Biochemist: The target is an S1 motif domain-containing protein from Spiroplasma: MGTIVNITITKIVDFGAFCDAEIDGKIYKGLIHISEIADAYVTNVADYVTVGQQMDGYVISVDESKDQAKLSLKRVSQ

The starting binder is an antibody Fv: VH: QITLKESGPTLVKPTQTLTLTCTVSGFSLTEYGVHWIRQPPGKALEWLGVIYESGSAHYNAAFMSRLTITKDNSKNQVVLTMNNMDPVDTATYYCARGDYFSFALDYWGQGTLVTVSS VL: DIQMTQSPSSLSASVGDRVTITCKASQDVDILLAWYQQKPGKAPKLLIYDASKRFTGVPDRFSGSGYGTDFTFTISSLQPEDIATYFCQQSKRFPFTFGQGTKLEIK

Computed backbone of the complex, before any changes:
């Protein structure tokens, strides 16, 4: 929580982008909501990320019971 | 216990602005997004938009010019505002909680019927 | 917009019957497909999400399958309380869209 990790974009949907996030040596299923991509009103997720792209992601929270993580792009530089 | 409840006027005249309030309990608006959906009598459900945990909103493009969704996290309230109402906007309006990962609408309010007529 | 088309629009079945409803999306929605039950005068209730996962408290007679554009919802043994209208809904692309519904009656 509150850390910056490496992510790989796996799927783009209109409400965000799914990714694989490596957190402390374990792979989580991550989601970057469209509202967390940039400080602007984002209309198209694909304008900001591409499937297969590796990048930094800010960990908002982790759900260990489901191996899921909420991620942010806009918070990486904040 | 998770609940959502819509409140507001049940009768609106054409051209007027509709304001509906969704009051939530059993979860935090800082952790879940809330969607607005309507159902015209005898017709399919129609998604209007969502307000995210962050306070950002996304709207169905068909309504975007006259639709605003806002919230007050401390009051547990989400507010739908729809300008320039028309008789075709007559419907039952629902608010619903969205799951973060699937965006499935897991808990719904009871709905409120809004009739638009002169 | 992605159009969601359900088949059939209505059906009658007997208690204990296996009931199958299909939903076809006009574009690929991956597994981002949910099924809802709506009884008259009531709000919809979530039954299935991610095409095949049952929501909390949903009896195991309800199931879903599919990927991409073709989805199936099944009630393995129809019960009297299952009288309702059933809707599919996609959440891959804005605006989220619903099927027109399938009205299920007991004969």
């Amino acid at each position: 929580m509150g850390t910056i990790v490496n992510i790989t974009i796996t799927k783009i949907v209109d409400f965000g982008a799914f990714c694989d996030a490596e957190i402390d040596g374990k792979i989580y299923k991550g989601l970057i909501h469209i509202s967390e991509i940039a400080d602007a009103y984002v209309t198209n997720v694909a304008d900001y990320v591409t499937v297969g792209q590796q990048m930094d992601g800010y960990v908002i929270s982790v759900d260990e019971s489901k191996d899921q993580a909420k991620l942010s792009l806009k918070r990486v530089s904040q | 216990q998770i609940t959502l409840k819509e409140s507001g006027p049940t009768l609106v005249k054409p051209t007027q602005t509709l304001t509906l309030t969704c009051t939530v309990s059993g979860f935090s608006l800082t952790e879940y997004g809330v969607h607005w959906i309507r159902q015209p009598p005898g017709k399919a459900l129609e998604w209007l938009g969502v307000i995210y945990e962050s306070g950002s909103a996304h709207y169905n493009a068909a309504f975007m010019s006259r639709l605003t969704i806002t919230k007050d996290n401390s009051k547990n309230q989400v507010v739908l505002t729809m300008n320039n109402m028309d008789p075709v906007d007559t419907a039952t309006y629902y608010c619903a909680r969205g799951d973060y990962f699937s965006f499935a609408l897991d808990y719904w309010g009871q709905g409120t019927l809004v009739t638009v007529s002169s | 917009d992605i159009q969601m088309t359900q088949s059939p629009s209505s059906l009658s079945a007997s208690v204990g019957d296996r009931v199958t409803i299909t939903c076809k999306a006009s574009q690929d929605v991956d597994i981002l497909l949910a099924w809802y039950q709506q009884k008259p005068g009531k709000a919809p209730k979530l039954l299935i999400y991610d095409a095949s996962k049952r929501f909390t408290g949903v009896p195991d007679r309800f199931s879903g399958s599919g990927y991409g554009t073709d989805f199936t919802f099944t009630i393995s043994s129809l019960q009297p309380e299952d009288i309702a209208t059933y809707f599919c809904q996609q959440s891959k692309r804005f605006p989220f869209t619903f099927g027109q519904g399938t009205k299920l009656e007991i004969k």

How does it sit?

Structural biologist: Every structure and binding effect we discuss is a computational prediction, not a measurement. H: and L: mark the binder's heavy and light chains, each numbered sequentially; unprefixed residues are the target's.

In CDR-H3, H:Tyr100 and H:Phe101 lie on the strands around Leu31 and Lys70, and H:Phe103 meets Phe15 and His33. H:Tyr52 rests against His33 and Ile34. CDR-L3 holds the Asp14–Phe15 loop, and salt bridges join L:Arg93 to Asp14 and L:Asp30 to Lys11. Each step is compared with the incumbent, the best design so far.

Biochemist: Does valine in place of L:Lys92 make a better or a worse binder?

Structural biologist: Neither; predicted binding stays comparable. This CDR-L3 residue hydrogen-bonds to Asp14 backbone to backbone, which valine also does. L:Leu32 gains contact with Phe18, but the incumbent stays.

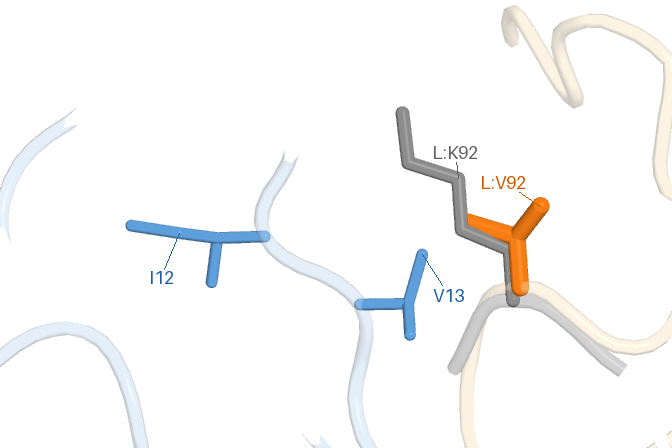
Valine (orange) in place of L:Lys92 (gray), with the target's Ile12 and Val13 in blue. The close-ups each come from a single predicted structure, whose polar contacts are dashed; the discussion ignores those that don't recur across predictions.

Biochemist: What is the expected outcome of glutamine in place of L:Asp30?

Structural biologist: Likely impaired binding. The CDR-L1 aspartate pairs with Lys11, and neutral glutamine cannot form that salt bridge. This may explain the loss, though glutamine's placement is uncertain.

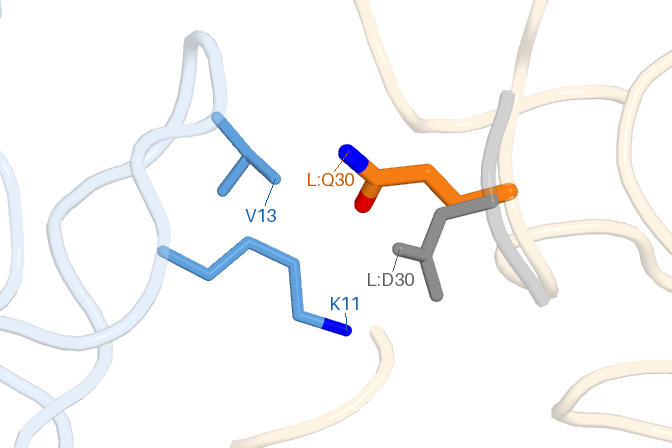
Glutamine in place of L:Asp30, with Lys11 and Val13.

Biochemist: Would you keep or drop threonine in place of H:Tyr100 together with valine in place of H:Phe101?

Structural biologist: Drop them; predicted binding suffers. The two rings cover Gly30, Leu31, His33 and Gln68 through Lys70. Short, branched side chains probably cannot span that surface, but neither is placed reliably, and their effects cannot be separated.

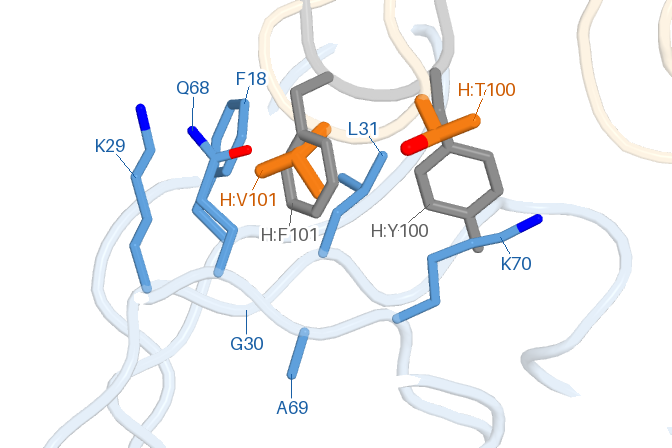
Threonine in place of H:Tyr100 and valine in place of H:Phe101, with Leu31, Gln68 and Lys70.

Biochemist: Does methionine in place of H:Phe101 give better affinity than the incumbent has?

Structural biologist: No, about equal predicted affinity. Methionine retains Gly30, Leu31 and Gln68 while losing Ala69 and Lys70, so a long hydrophobic side chain seems an adequate substitute for the ring. Phenylalanine stays.

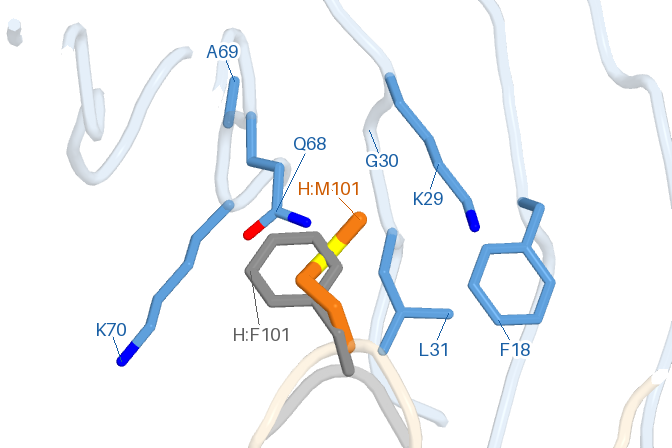
Methionine in place of H:Phe101, with Gly30, Leu31 and Gln68 through Lys70.

Biochemist: Would histidine in place of L:Phe94 make the binder better?

Structural biologist: Probably not; the prediction looks worse. Phenylalanine lies against Asp14 and Phe15, and its backbone hydrogen-bonds to Asp14. A smaller, more polar ring may suit that spot less well, though there is no dependable pose for it.

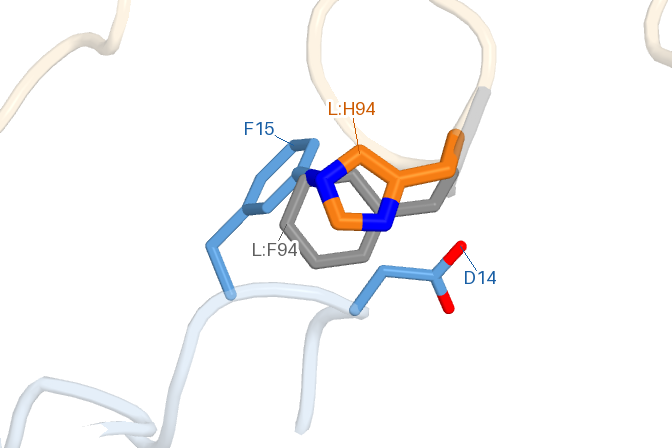
Histidine in place of L:Phe94, with Asp14 and Phe15.

Biochemist: Is the binder better or worse with phenylalanine in place of L:Lys92?

Structural biologist: Neither; computed binding is comparable, so lysine remains. The ring adds contact with Val13 and preserves the backbone bond to Asp14. Three quite different side chains fare alike, suggesting that the backbone matters most here.

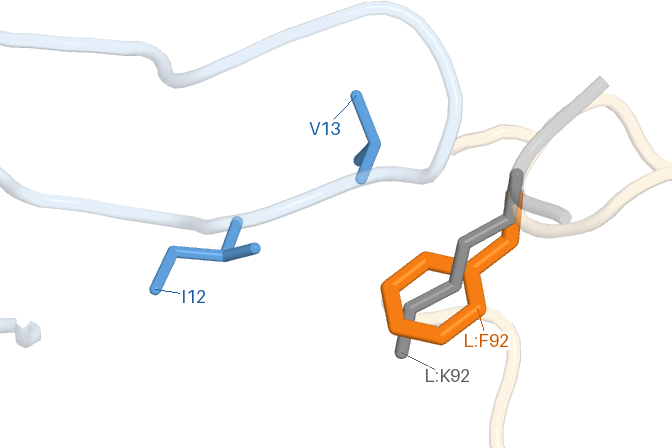
Phenylalanine in place of L:Lys92, with Ile12 and Val13.

Biochemist: Give me the expected outcome of leucine in place of H:Ser54.

Structural biologist: Likely comparable to the incumbent, which stands. This CDR-H2 serine only grazes Ser35, and leucine merely brushes Ser35 and Glu36, apparently finding little to bury itself against.

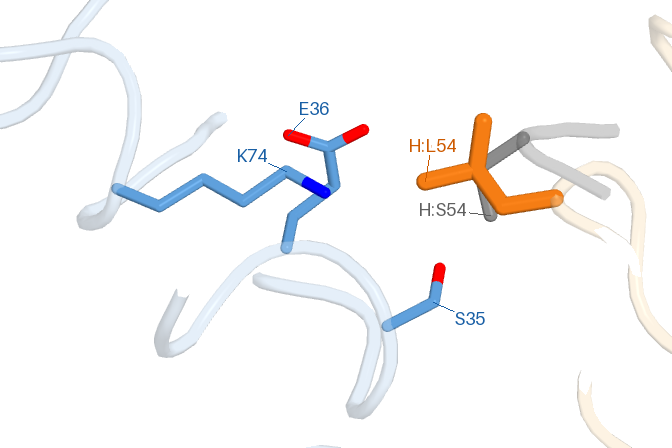
Leucine in place of H:Ser54, with Ser35, Glu36 and Lys74.

Biochemist: Keep or drop methionine in place of H:Glu53 with aspartate in place of H:Ser54?

Structural biologist: Keep them; predicted binding improves greatly, making this the incumbent. Glutamate skimmed His33 and Lys70, whereas methionine settles against His33. Aspartate lightly touches Ser35 and now Lys74. Better packing and attraction to that lysine could both help, but neither mutation is tested alone.

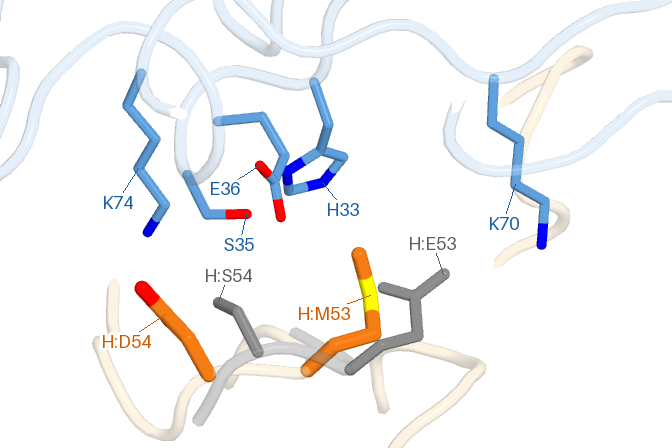
Methionine in place of H:Glu53 and aspartate in place of H:Ser54, with His33, Ser35, Lys70 and Lys74.

Biochemist: Does methionine in place of H:Ser56 raise affinity?

Structural biologist: No, modelled affinity is about equal. This CDR-H2 serine hardly reaches Tyr41, while methionine lies against it. The added contact brings no evident benefit, so serine stays.

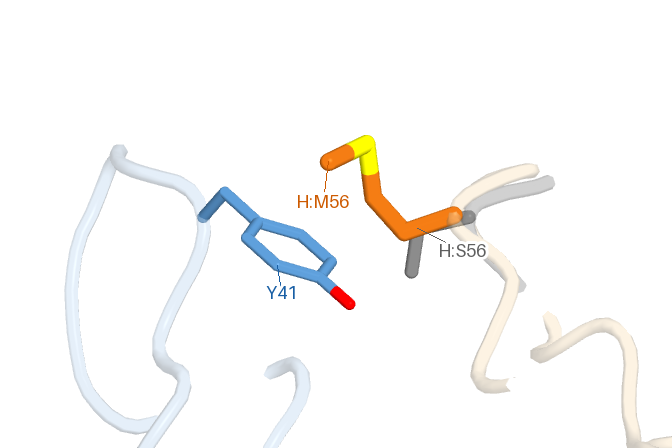
Methionine in place of H:Ser56, with Tyr41.

Biochemist: Would glutamate in place of H:Asp99 improve the binder?

Structural biologist: Probably, yes; it is predicted to bind better and becomes the incumbent. The mutation lengthens a CDR-H3 side chain while keeping its charge. Neither residue touches the target consistently, so the contacts do not explain the gain.

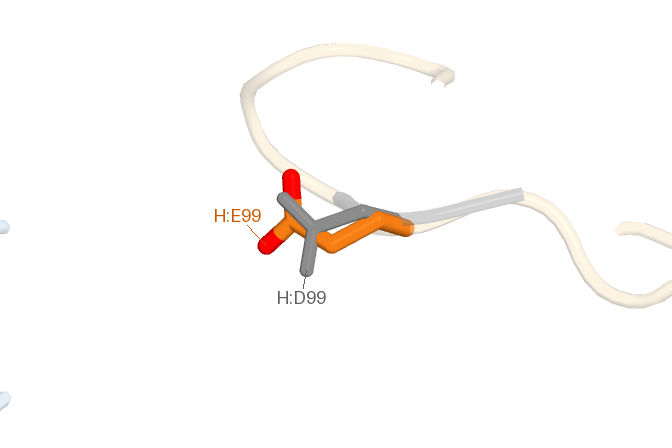
Glutamate in place of H:Asp99, with no target residue close enough to draw.

Biochemist: Take valine in place of H:Ala57 with aspartate in place of L:Tyr49: better or worse?

Structural biologist: Neither; predicted binding is comparable, and the pair is left behind. H:Ala57 bonds to Tyr41 through its backbone, as does valine. In the framework, L:Tyr49 has only a glancing contact with Lys66, which aspartate loses.

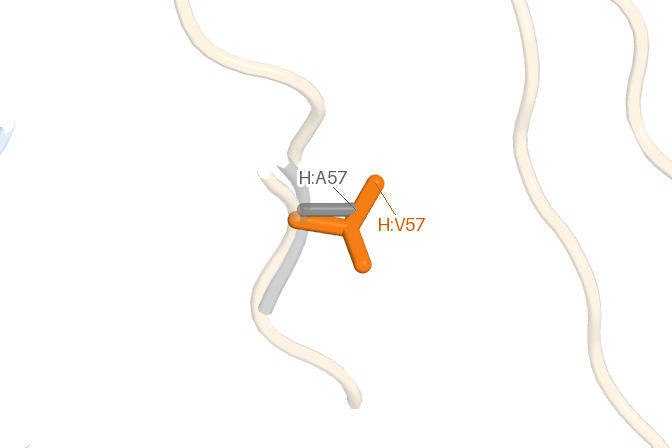
Valine in place of H:Ala57, with no target residue close enough to draw.

Biochemist: What should we expect from glutamate in place of H:Phe103?

Structural biologist: Likely much improved binding, and this becomes the incumbent. The ring touched Phe15 and His33; glutamate keeps only Phe15. Elsewhere, H:His58 gains packing and a hydrogen bond with Tyr41, and Phe15 loses L:Phe94 but regains L:Phe96. The benefit may come from that wider resettling, since glutamate shows no salt bridge to the target.

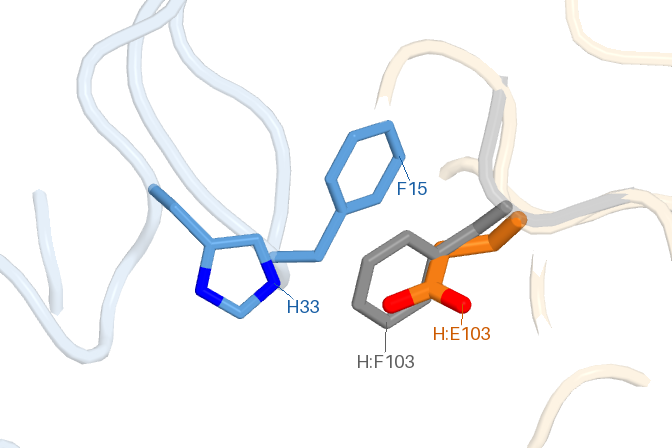
Glutamate in place of H:Phe103, with Phe15 and His33.

Biochemist: Would you keep asparagine in place of H:Phe101 with arginine in place of L:Phe94?

Structural biologist: Drop them; computed binding suffers. H:Phe101 covered Leu31 and Gln68 through Lys70, whereas asparagine only skims Phe15, Phe18, Leu31 and Gln68. Arginine retains the Asp14 contacts and adds hydrogen bonds to the backbones of Asp14 and Thr43, while L:Phe96 leaves Phe15. Lost hydrophobic packing is a plausible cause, but either mutation could be responsible.

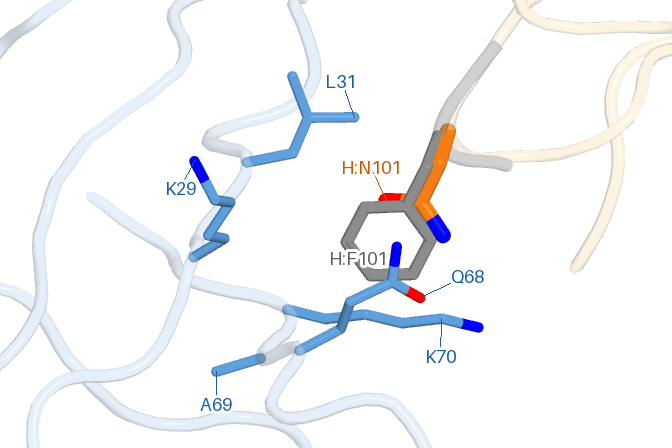
Asparagine in place of H:Phe101, with Leu31 and Gln68 through Lys70.

Biochemist: Does methionine in place of H:His58 give better affinity?

Structural biologist: No, about equal predicted affinity, so histidine stays. Methionine gives up the hydrogen bond to Tyr41 but lies against both Tyr41 and Ile34, perhaps an even trade. L:Lys53 also comes near the like-charged Lys29.

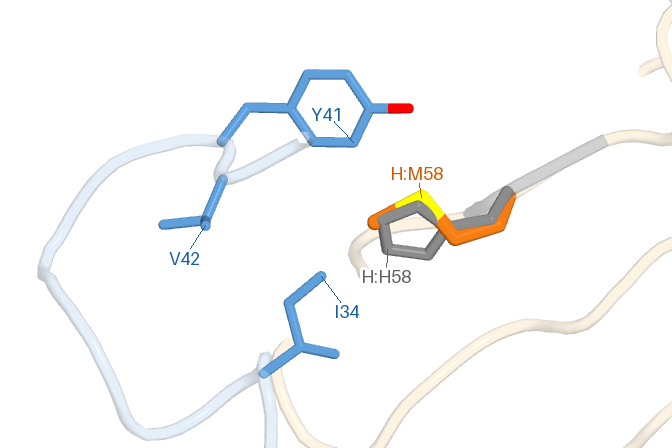
Methionine in place of H:His58, with Ile34, Tyr41 and Val42.

Biochemist: Would methionine in place of H:Tyr52 with leucine in place of H:Glu103 help?

Structural biologist: Probably not; modelled binding looks worse. Methionine still meets His33 and Ile34, and leucine still meets Phe15, which switches from L:Phe96 back to L:Phe94. Losing the aromatic ring or the charge might matter, but the contacts do not settle which.

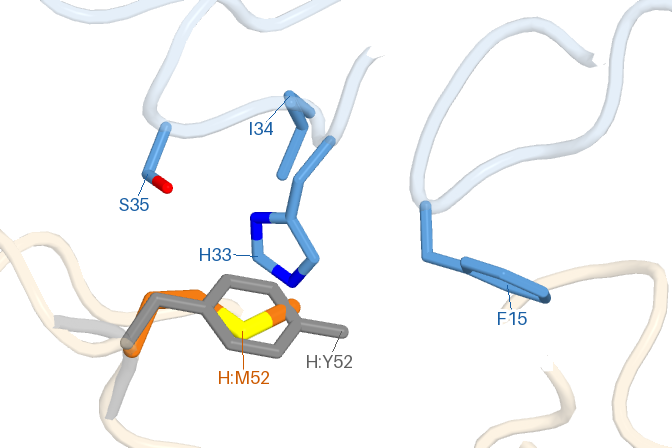
Methionine in place of H:Tyr52, with Phe15, His33 and Ile34.

Biochemist: On this incumbent, is methionine in place of H:Ser56 better or worse?

Structural biologist: Neither; the prediction is again comparable. Serine now rests against Tyr41 already, and methionine does likewise while H:His58 loses its hydrogen bond there. Serine is retained.

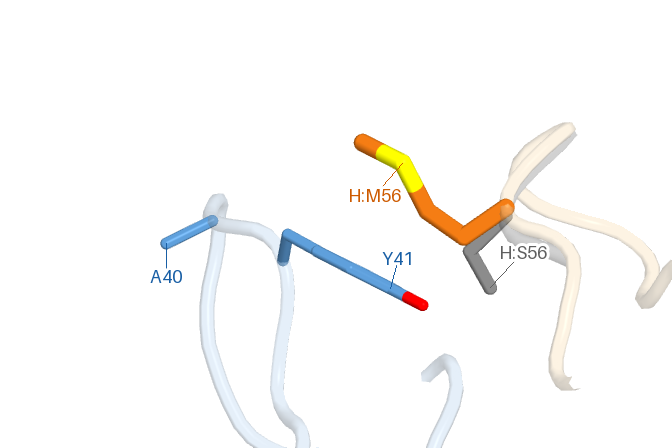
Methionine in place of H:Ser56, with Ala40 and Tyr41.

Biochemist: What is the expected outcome of phenylalanine in place of H:His58?

Structural biologist: Likely comparable, leaving the incumbent unchanged. Like methionine, it contacts Ile34 and Tyr41 without the hydrogen bond, suggesting that bond is replaceable. L:Phe96 also loses contact with Phe15.

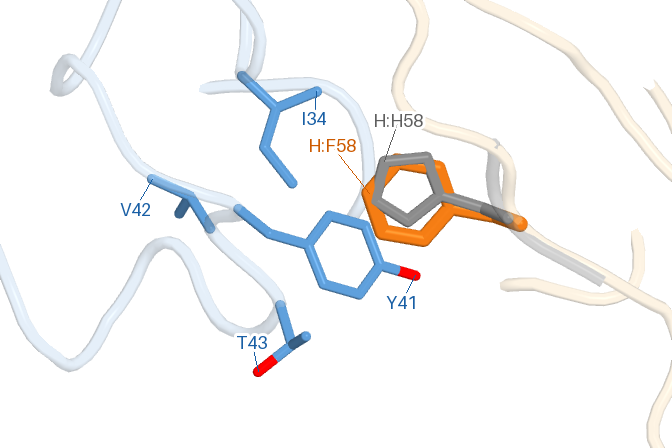
Phenylalanine in place of H:His58, with Ile34 and Tyr41.

Biochemist: Which design is best overall?

Structural biologist: The one carrying H:Met53, H:Asp54, H:Glu99 and H:Glu103, with the light chain unchanged. It is predicted to bind far better than the start, and its interface is modelled with confidence: VH: QITLKESGPTLVKPTQTLTLTCTVSGFSLTEYGVHWIRQPPGKALEWLGVIYMDGSAHYNAAFMSRLTITKDNSKNQVVLTMNNMDPVDTATYYCARGEYFSEALDYWGQGTLVTVSS VL: DIQMTQSPSSLSASVGDRVTITCKASQDVDILLAWYQQKPGKAPKLLIYDASKRFTGVPDRFSGSGYGTDFTFTISSLQPEDIATYFCQQSKRFPFTFGQGTKLEIK

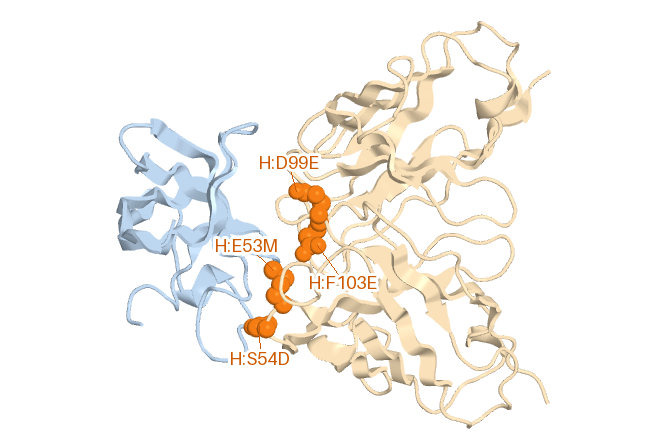
The final complex, with the target pale blue, the binder pale orange and side chains that differ from the start as orange spheres.

Biochemist: What does this target want from a binder?

Structural biologist: The predictions favor large, hydrophobic side chains over the strands around Leu31: H:Tyr100, and H:Phe101 or methionine there. Around His33 and Ser35 they favor H:Tyr52 alongside the H:Met53 and H:Asp54 pair. They also prefer H:Glu103 to phenylalanine beside Phe15, and H:Glu99 to aspartate, for reasons the contacts leave open. On the light chain, they favor acidic L:Asp30 opposite Lys11 and aromatic L:Phe94 at Asp14.

There is more latitude at L:Lys92 and H:Ala57, which bond through their backbones, and extra hydrophobic bulk near Tyr41 brings no predicted gain. The changes to avoid are neutralizing L:Asp30 and making L:Phe94 polar. Judging only from paired mutations, the predictions also disfavor small residues at H:Tyr100 and H:Phe101, and giving up H:Tyr52 and H:Glu103 together.